# Fitting a helical minibinder to a DUF3572 domain-containing protein

The surface this binder covers is a mostly helical face of a DUF3572 domain-containing protein from Rhizobiaceae, where nonpolar side chains lie among charged and polar ones. The binder has 69 residues in three helices, and the first and third face the target. All structures and binding outcomes here come from computation, not measurement.

Target sequence: MKNSNIGANPEETAVSVLAWLANEPDMLGRFLALSGTRPDQLRQSMSDPAFLAGMLDFLMSHEPTLLAFCEATGTAPEDVVSAAHHFTGPTLGSGEY

Starting binder: LHELLKEAVIIAIESDDPDDVEEAIKRLERFLEELKNMKSSPYIESLKRKTRILIKQLKQIYEKKKAAQ

Co-folded model of the target and the binder:
Amino acid sequence: MKNSNIGANPEETAVSVLAWLANEPDMLGRFLALSGTRPDQLRQSMSDPAFLAGMLDFLMSHEPTLLAFCEATGTAPEDVVSAAHHFTGPTLGSGEY
Amino acid sequence: LHELLKEAVIIAIESDDPDDVEEAIKRLERFLEELKNMKSSPYIESLKRKTRILIKQLKQIYEKKKAAQ
Repeated sequence: MKNSNIGANPEETAVSVLAWLANEPDMLGRFLALSGTRPDQLRQSMSDPAFLAGMLDFLMSHEPTLLAFCEATGTAPEDVVSAAHHFTGPTLGSGEY
Repeated sequence: LHELLKEAVIIAIESDDPDDVEEAIKRLERFLEELKNMKSSPYIESLKRKTRILIKQLKQIYEKKKAAQ
């Protein structure tokens, strides 16, 4: 039976990742540099699906990091994958609109 | 809902003042109390769990910022 992980809203998952990264300053700094994002742009960037997809991809790009996040926050790895697909899938080709 | 969670995390990252982080934590704690008063569902229970973890993470950031002063 699939749990009602529907309550694992993609935006809530993304916020959990950012909060976790905030306790990992080296990782947070690296992600911001790769994404070309300044810290004072975070408020705007958190509303941008492309930014959120990139953050989740950053986390997923290194499996030990992904698993550490999932363990620390009680997040299922498939919820992270689903959130990444949510922000990149249907809107990837239309992210310019 | 999501704006509250996002705002709290952004404040914790951007603010140099631990008091701003403490206020963000208090807002999350009030939100958690509201969730406890709502009808239980898989969604609400998941959100309660995420909010508790977020509070814990922000408390850690708060302590680090206080220690850095």

At the outset, the binder's first helix lies across target V15, L18, A19 and L42 and forms salt bridges with target R43. Its third helix runs from target E12 to N23. Each candidate applies a few swaps to the best design so far and is compared with it.

## I53N and Q57V

With I53N and Q57V, predicted affinity falls. In the third helix, binder position 53 still touches target T73. V57 keeps target A19 but loses glutamine's contact with W20 and a backbone hydrogen bond to N23, perhaps because valine is short and branched.

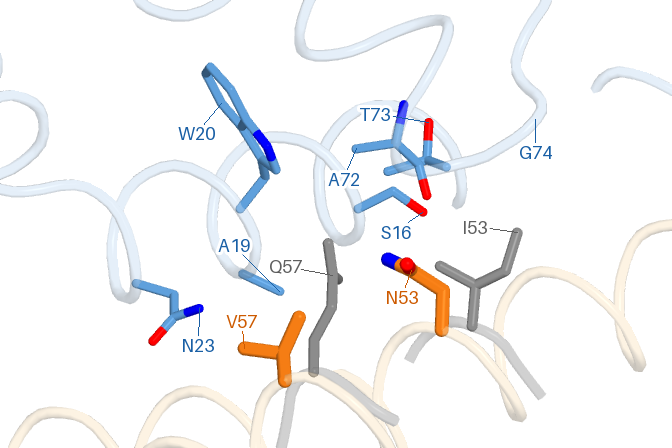
Q57V and I53N near target A19, W20, N23 and T73, with old side chains gray, new ones orange and target residues blue. In every panel, a dashed line is a polar contact in that particular model; the text counts only contacts that most of the models share.

## L5V, L47A and K64E

Predicted affinity drops with L5V, L47A and K64E. Binder V5 settles against target V15, but A47 no longer reaches target E12, and E64 gives up lysine's hydrogen bonds to target N23. Either loss could matter.

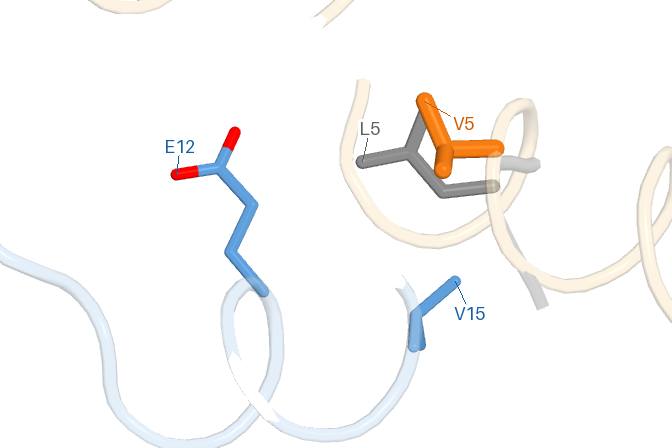
L5V beside target E12 and V15.

## E14R and P42Y

E14R and P42Y leave predicted affinity about level. Binder R14 rests on target P39, trading a salt bridge with target R43 for a nearby positive charge, while Y42 grazes target I6 and G7. Tolerance of this charge reversal suggests that the bridge is dispensable. The starting design stays.

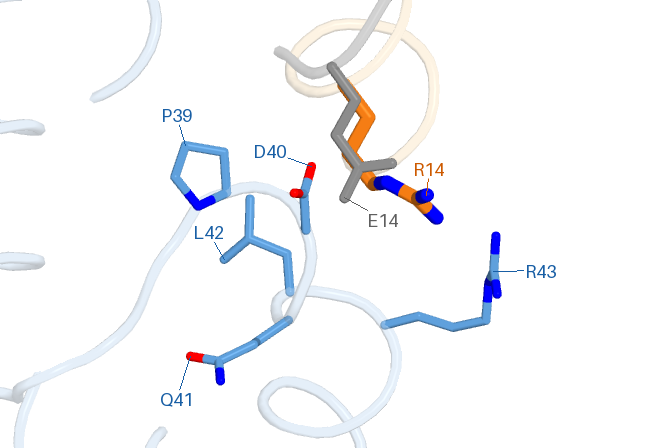
E14R near target P39 and R43.

## I10V and P42S

Predicted affinity hardly moves with I10V and P42S. The smaller binder V10 remains nonpolar, keeps target R43 and adds L42, while S42 only brushes target G7. Neither swap is kept.

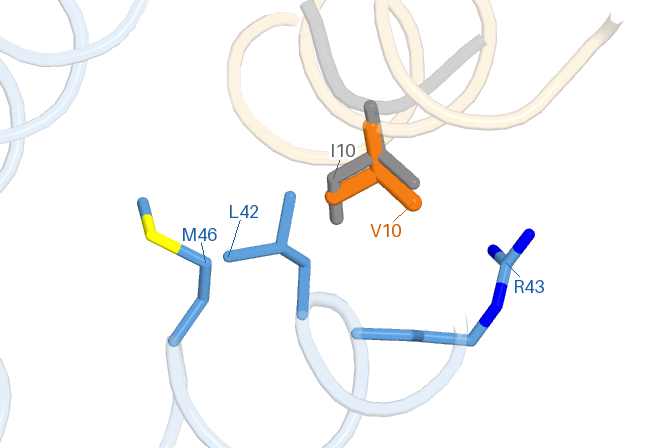
I10V beside target L42, R43 and M46.

## L5V and E14A

Pairing L5V with E14A lowers predicted affinity. Binder V5 again meets target V15, while A14 loses the bridge to target R43 and scarcely reaches P39. Arginine also broke that bridge, so alanine's meager contact or the recurring L5V is a likelier cause.

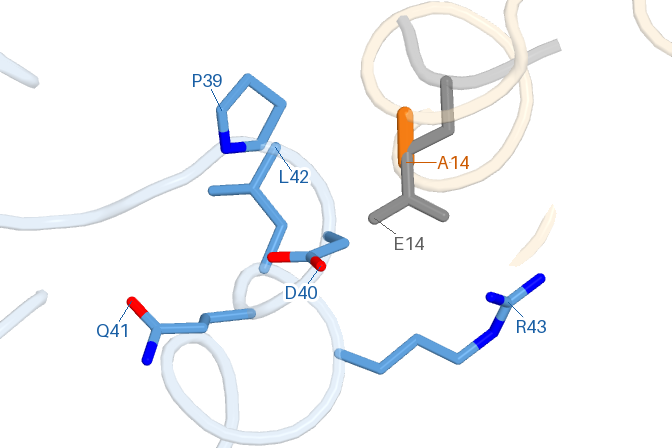
E14A near target P39 and R43.

## H2Q, L47V and I53L

H2Q, L47V and I53L make little difference to predicted affinity. Binder position 2 leaves target N9 and E12 for E11, V47 loosens its hold on E12, and L53 keeps target T73. The histidine's hydrogen bond to N9 appears expendable, but the candidate is not adopted.

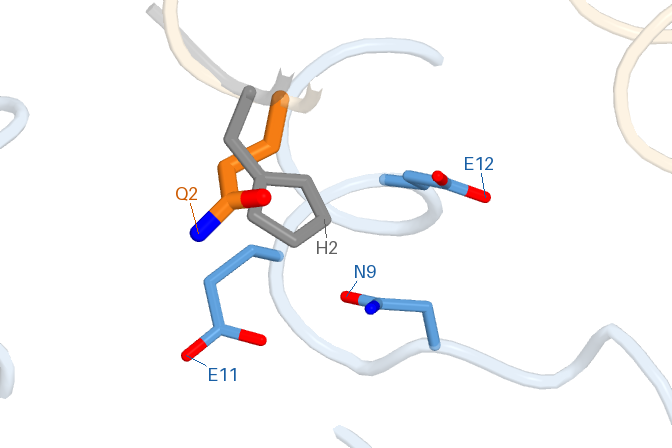
H2Q among target N9, E11 and E12.

## Q57N and Q60R

Predicted affinity falls under Q57N and Q60R. Binder R60 makes fuller contact with target N23, but N57, one carbon shorter than glutamine, misses target W20. Both replacements at position 57 lose that ring, suggesting that reach matters, though neither is tested alone.

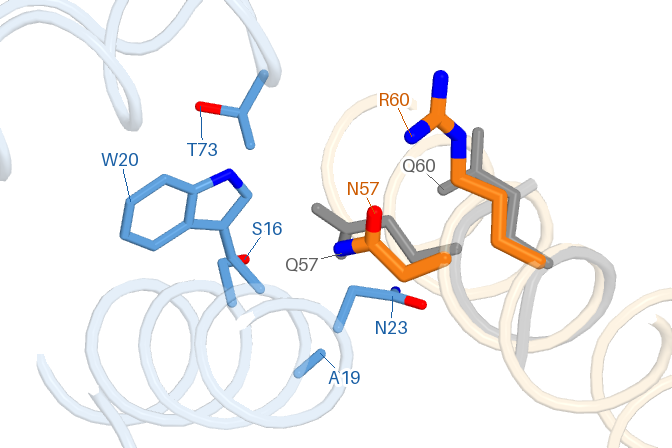
Q57N and Q60R near target A19, W20 and N23.

## I10T and I13L

The first-helix swaps I10T and I13L reduce predicted affinity. Binder T10 still touches target R43, and L13 still meets target L18, A22 and L42, so the contacts do not explain the drop. Threonine's hydroxyl or leucine's different branching may suit this greasy patch less well.

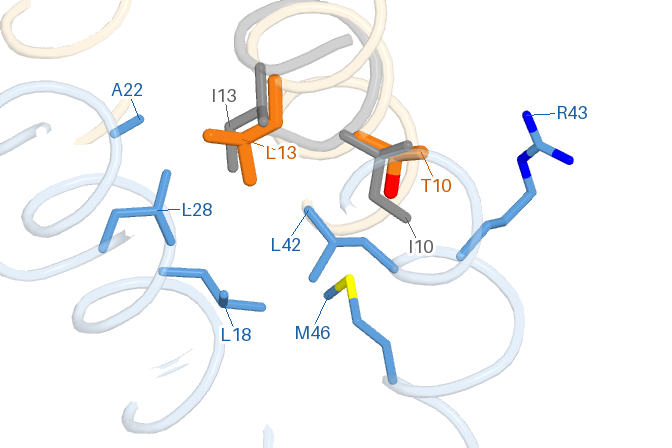
I13L and I10T against target L18, A22, L42 and R43.

## H2N and R30E

With H2N and R30E, predicted affinity is essentially unchanged. Binder N2 hydrogen-bonds to target E11 in place of N9, and position 30, on the second helix, stays off the interface. The starting design remains the best design so far.

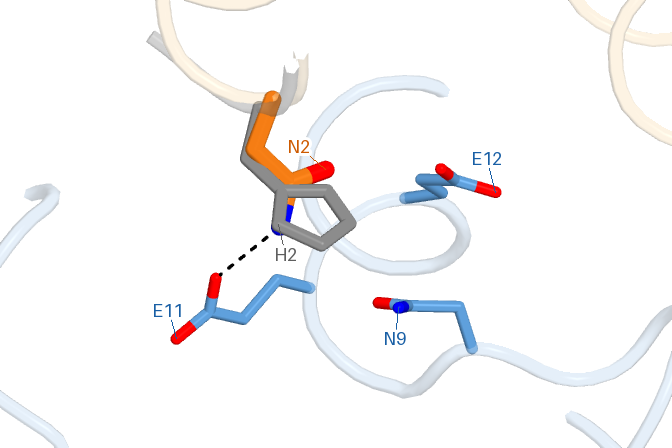
H2N near target N9, E11 and E12.

## H2V, E14Q and K50S

Predicted affinity rises with H2V, E14Q and K50S. Binder V2 lies against target E11 and E12, and Q14 replaces the salt bridge with a hydrogen bond to the backbone of target P39. S50 adds a hydrogen bond to target E12, as does the unchanged binder S46. Paired hydroxyls suit a carboxylate, although no single swap can take the credit. All three carry forward.

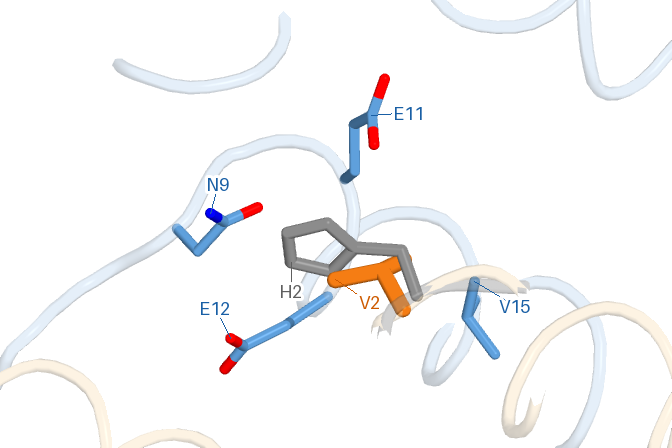
H2V beside target E11 and E12.

## K6Q, Q14Y and I61K

K6Q, Q14Y and I61K send predicted affinity sharply down, and the binder shifts on the target. Binder Q6 loses lysine's salt bridge to target E11 and its contact with V15. Y14 touches target P39 without the hydrogen bond, and K61 leaves target A22 and N23. Binder I13 also slips off target L18 and A22, so the damage extends beyond the swapped sites.

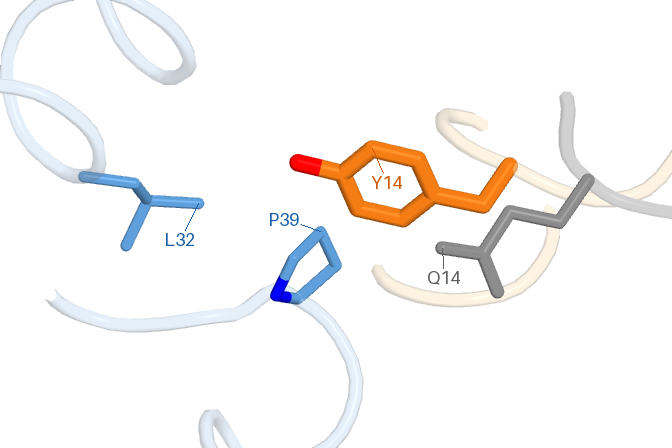
Q14Y near target L32 and P39, with the old binder laid onto the new pose.

## R49K and L54F

Predicted affinity declines with R49K and L54F. Binder K49 lacks arginine's hydrogen bond to the backbone of target G74. F54 touches target V15, S16 and A19 as leucine does, but binder S46 loses its bond to target E12. The bulky ring may disturb the third helix's seating.

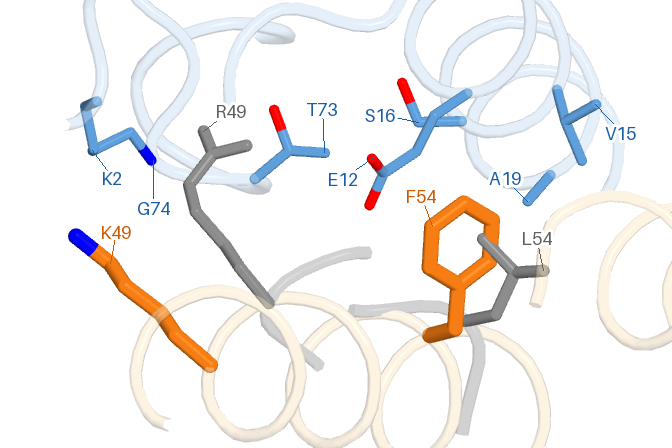
L54F and R49K near target V15, S16, A19 and G74.

## L54V and Q60M

L54V and Q60M raise predicted affinity and are kept. Binder V54 only skims target V15 and A19. M60 rests against target N23 where glutamine hydrogen-bonded, and binder K64 gains a bond to N23. Taken with the phenylalanine result, this hints that position 54 prefers less bulk, though methionine may contribute.

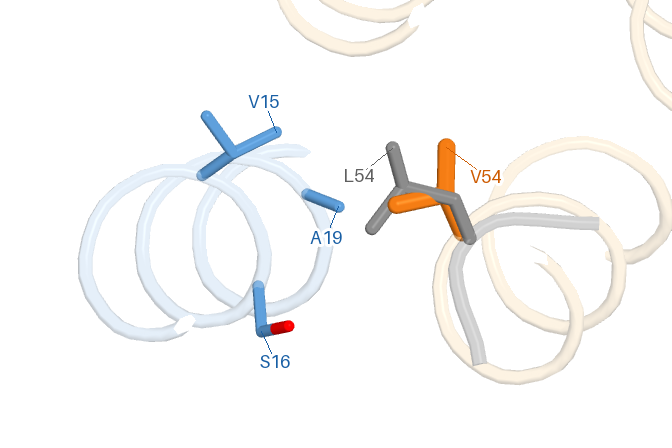
L54V facing target V15, S16 and A19.

## K6I and S50Q

Combining K6I and S50Q makes predicted affinity fall. Binder I6 keeps target V15 and M46 but cannot donate lysine's hydrogen bond to the M46 backbone. Q50 bonds to target S16 instead of E12. Serine's short reach may place its donor better.

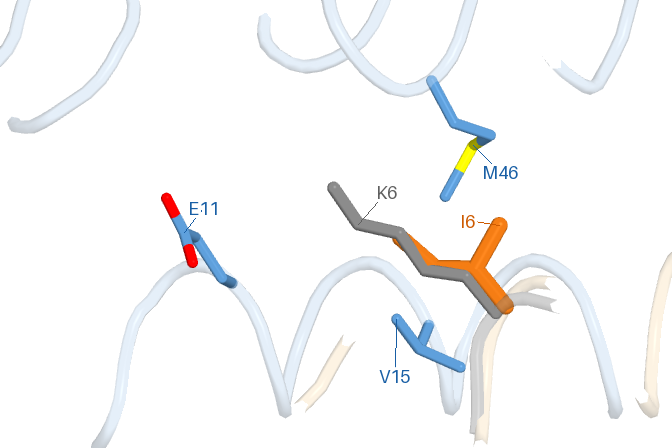
K6I among target E11, V15 and M46.

## L4V and I61V

Predicted affinity climbs with L4V and I61V, and both carry forward. Binder position 4 stays clear of the target, while V61 preserves isoleucine's contacts with target A22 and N23. Binder V54 now sits on target A19, and binder E3 is no longer near the similarly charged target E11, though binder K64 loses a bond to N23. Slightly better seating is one possible explanation.

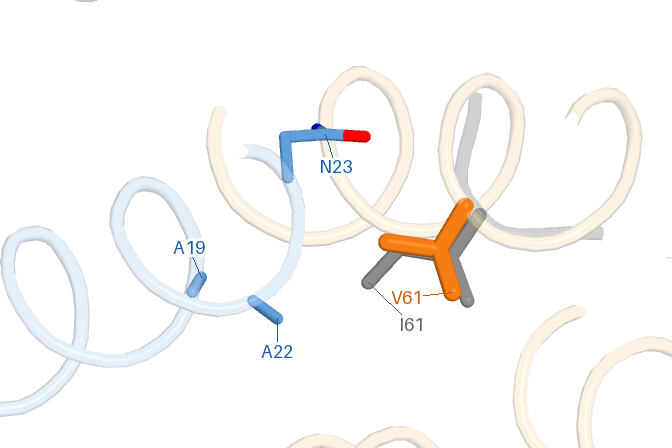
I61V beside target A19, A22 and N23.

## S46D and V61G

S46D and V61G bring a steep fall in predicted affinity. Binder D46 replaces a hydrogen-bond donor to target E12 with a negative charge that should repel it. G61 keeps its backbone bond to target N23 but has no side chain to cover A22, and glycine tends to destabilize helices. Both swaps plausibly hurt.

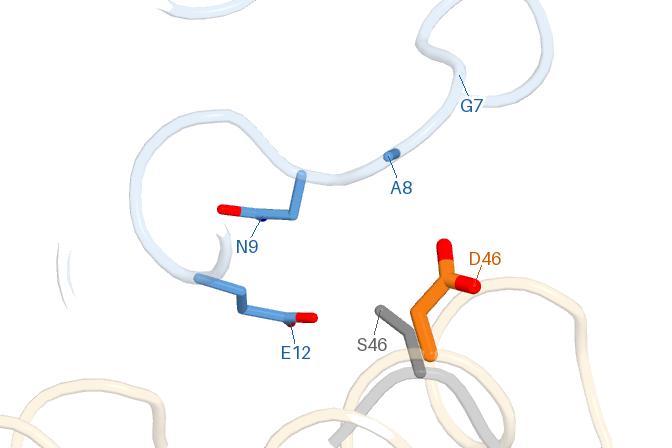
S46D near target G7, A8, N9 and E12.

## L1S and K26R

Predicted affinity rises with L1S and K26R, and both are kept. Neither the binder's first residue nor position 26, on its second helix, has lasting contact with the target. Binder E3 even returns to the vicinity of target E11, so the contacts leave this gain unexplained.

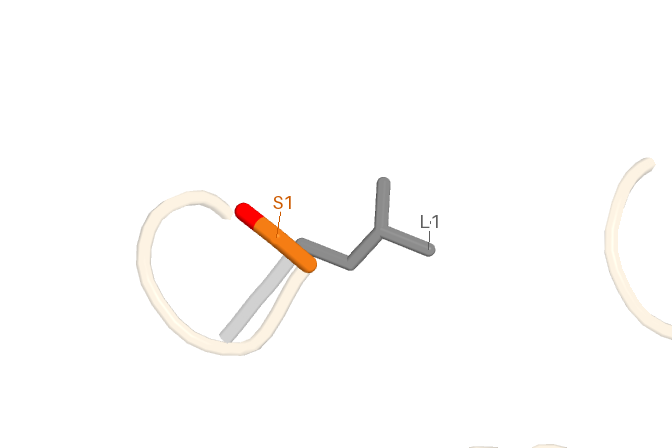
L1S, with no target residue close enough to be drawn.

## The final design

This last candidate is the best overall, with predicted affinity far above the start and a confidently modelled interface. It carries L1S, H2V, L4V, E14Q, K26R, K50S, L54V, Q60M and I61V.

Final binder: SVEVLKEAVIIAIQSDDPDDVEEAIRRLERFLEELKNMKSSPYIESLKRSTRIVIKQLKMVYEKKKAAQ

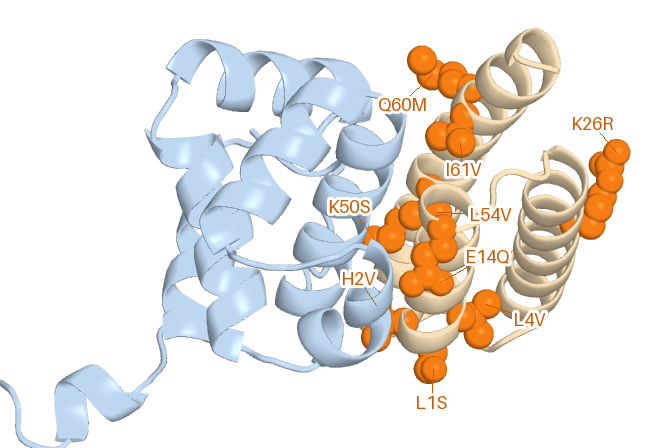
The final complex, with the target pale blue, the binder pale orange and side chains that differ from the start as orange spheres.

## What this target wants from a binder

On the first helix, the predictions favor nonpolar side chains at binder positions 9, 10 and 13, covering target L18, A19, A22 and L42. Around them, binder K6 pairs with target E11, binder E7 pairs with target R43, and binder Q14 bonds to the backbone of target P39. Position 2 accepts several side chains.

On the third helix, they favor small hydrogen-bond donors at 46 and 50 for target E12, and arginine at 49 for the backbone of target T73 and G74. Compact valines suit 54 and 61, over target A19 and A22. Glutamine at 57 reaches target W20, while binder M60 and K64 flank target N23.

Because swaps come in groups, the cautions are inferences. The predictions argue against an acid at 46, an aromatic ring at 54, a shorter side chain at 57, glycine or lysine at 61, and giving up the lysine at 6.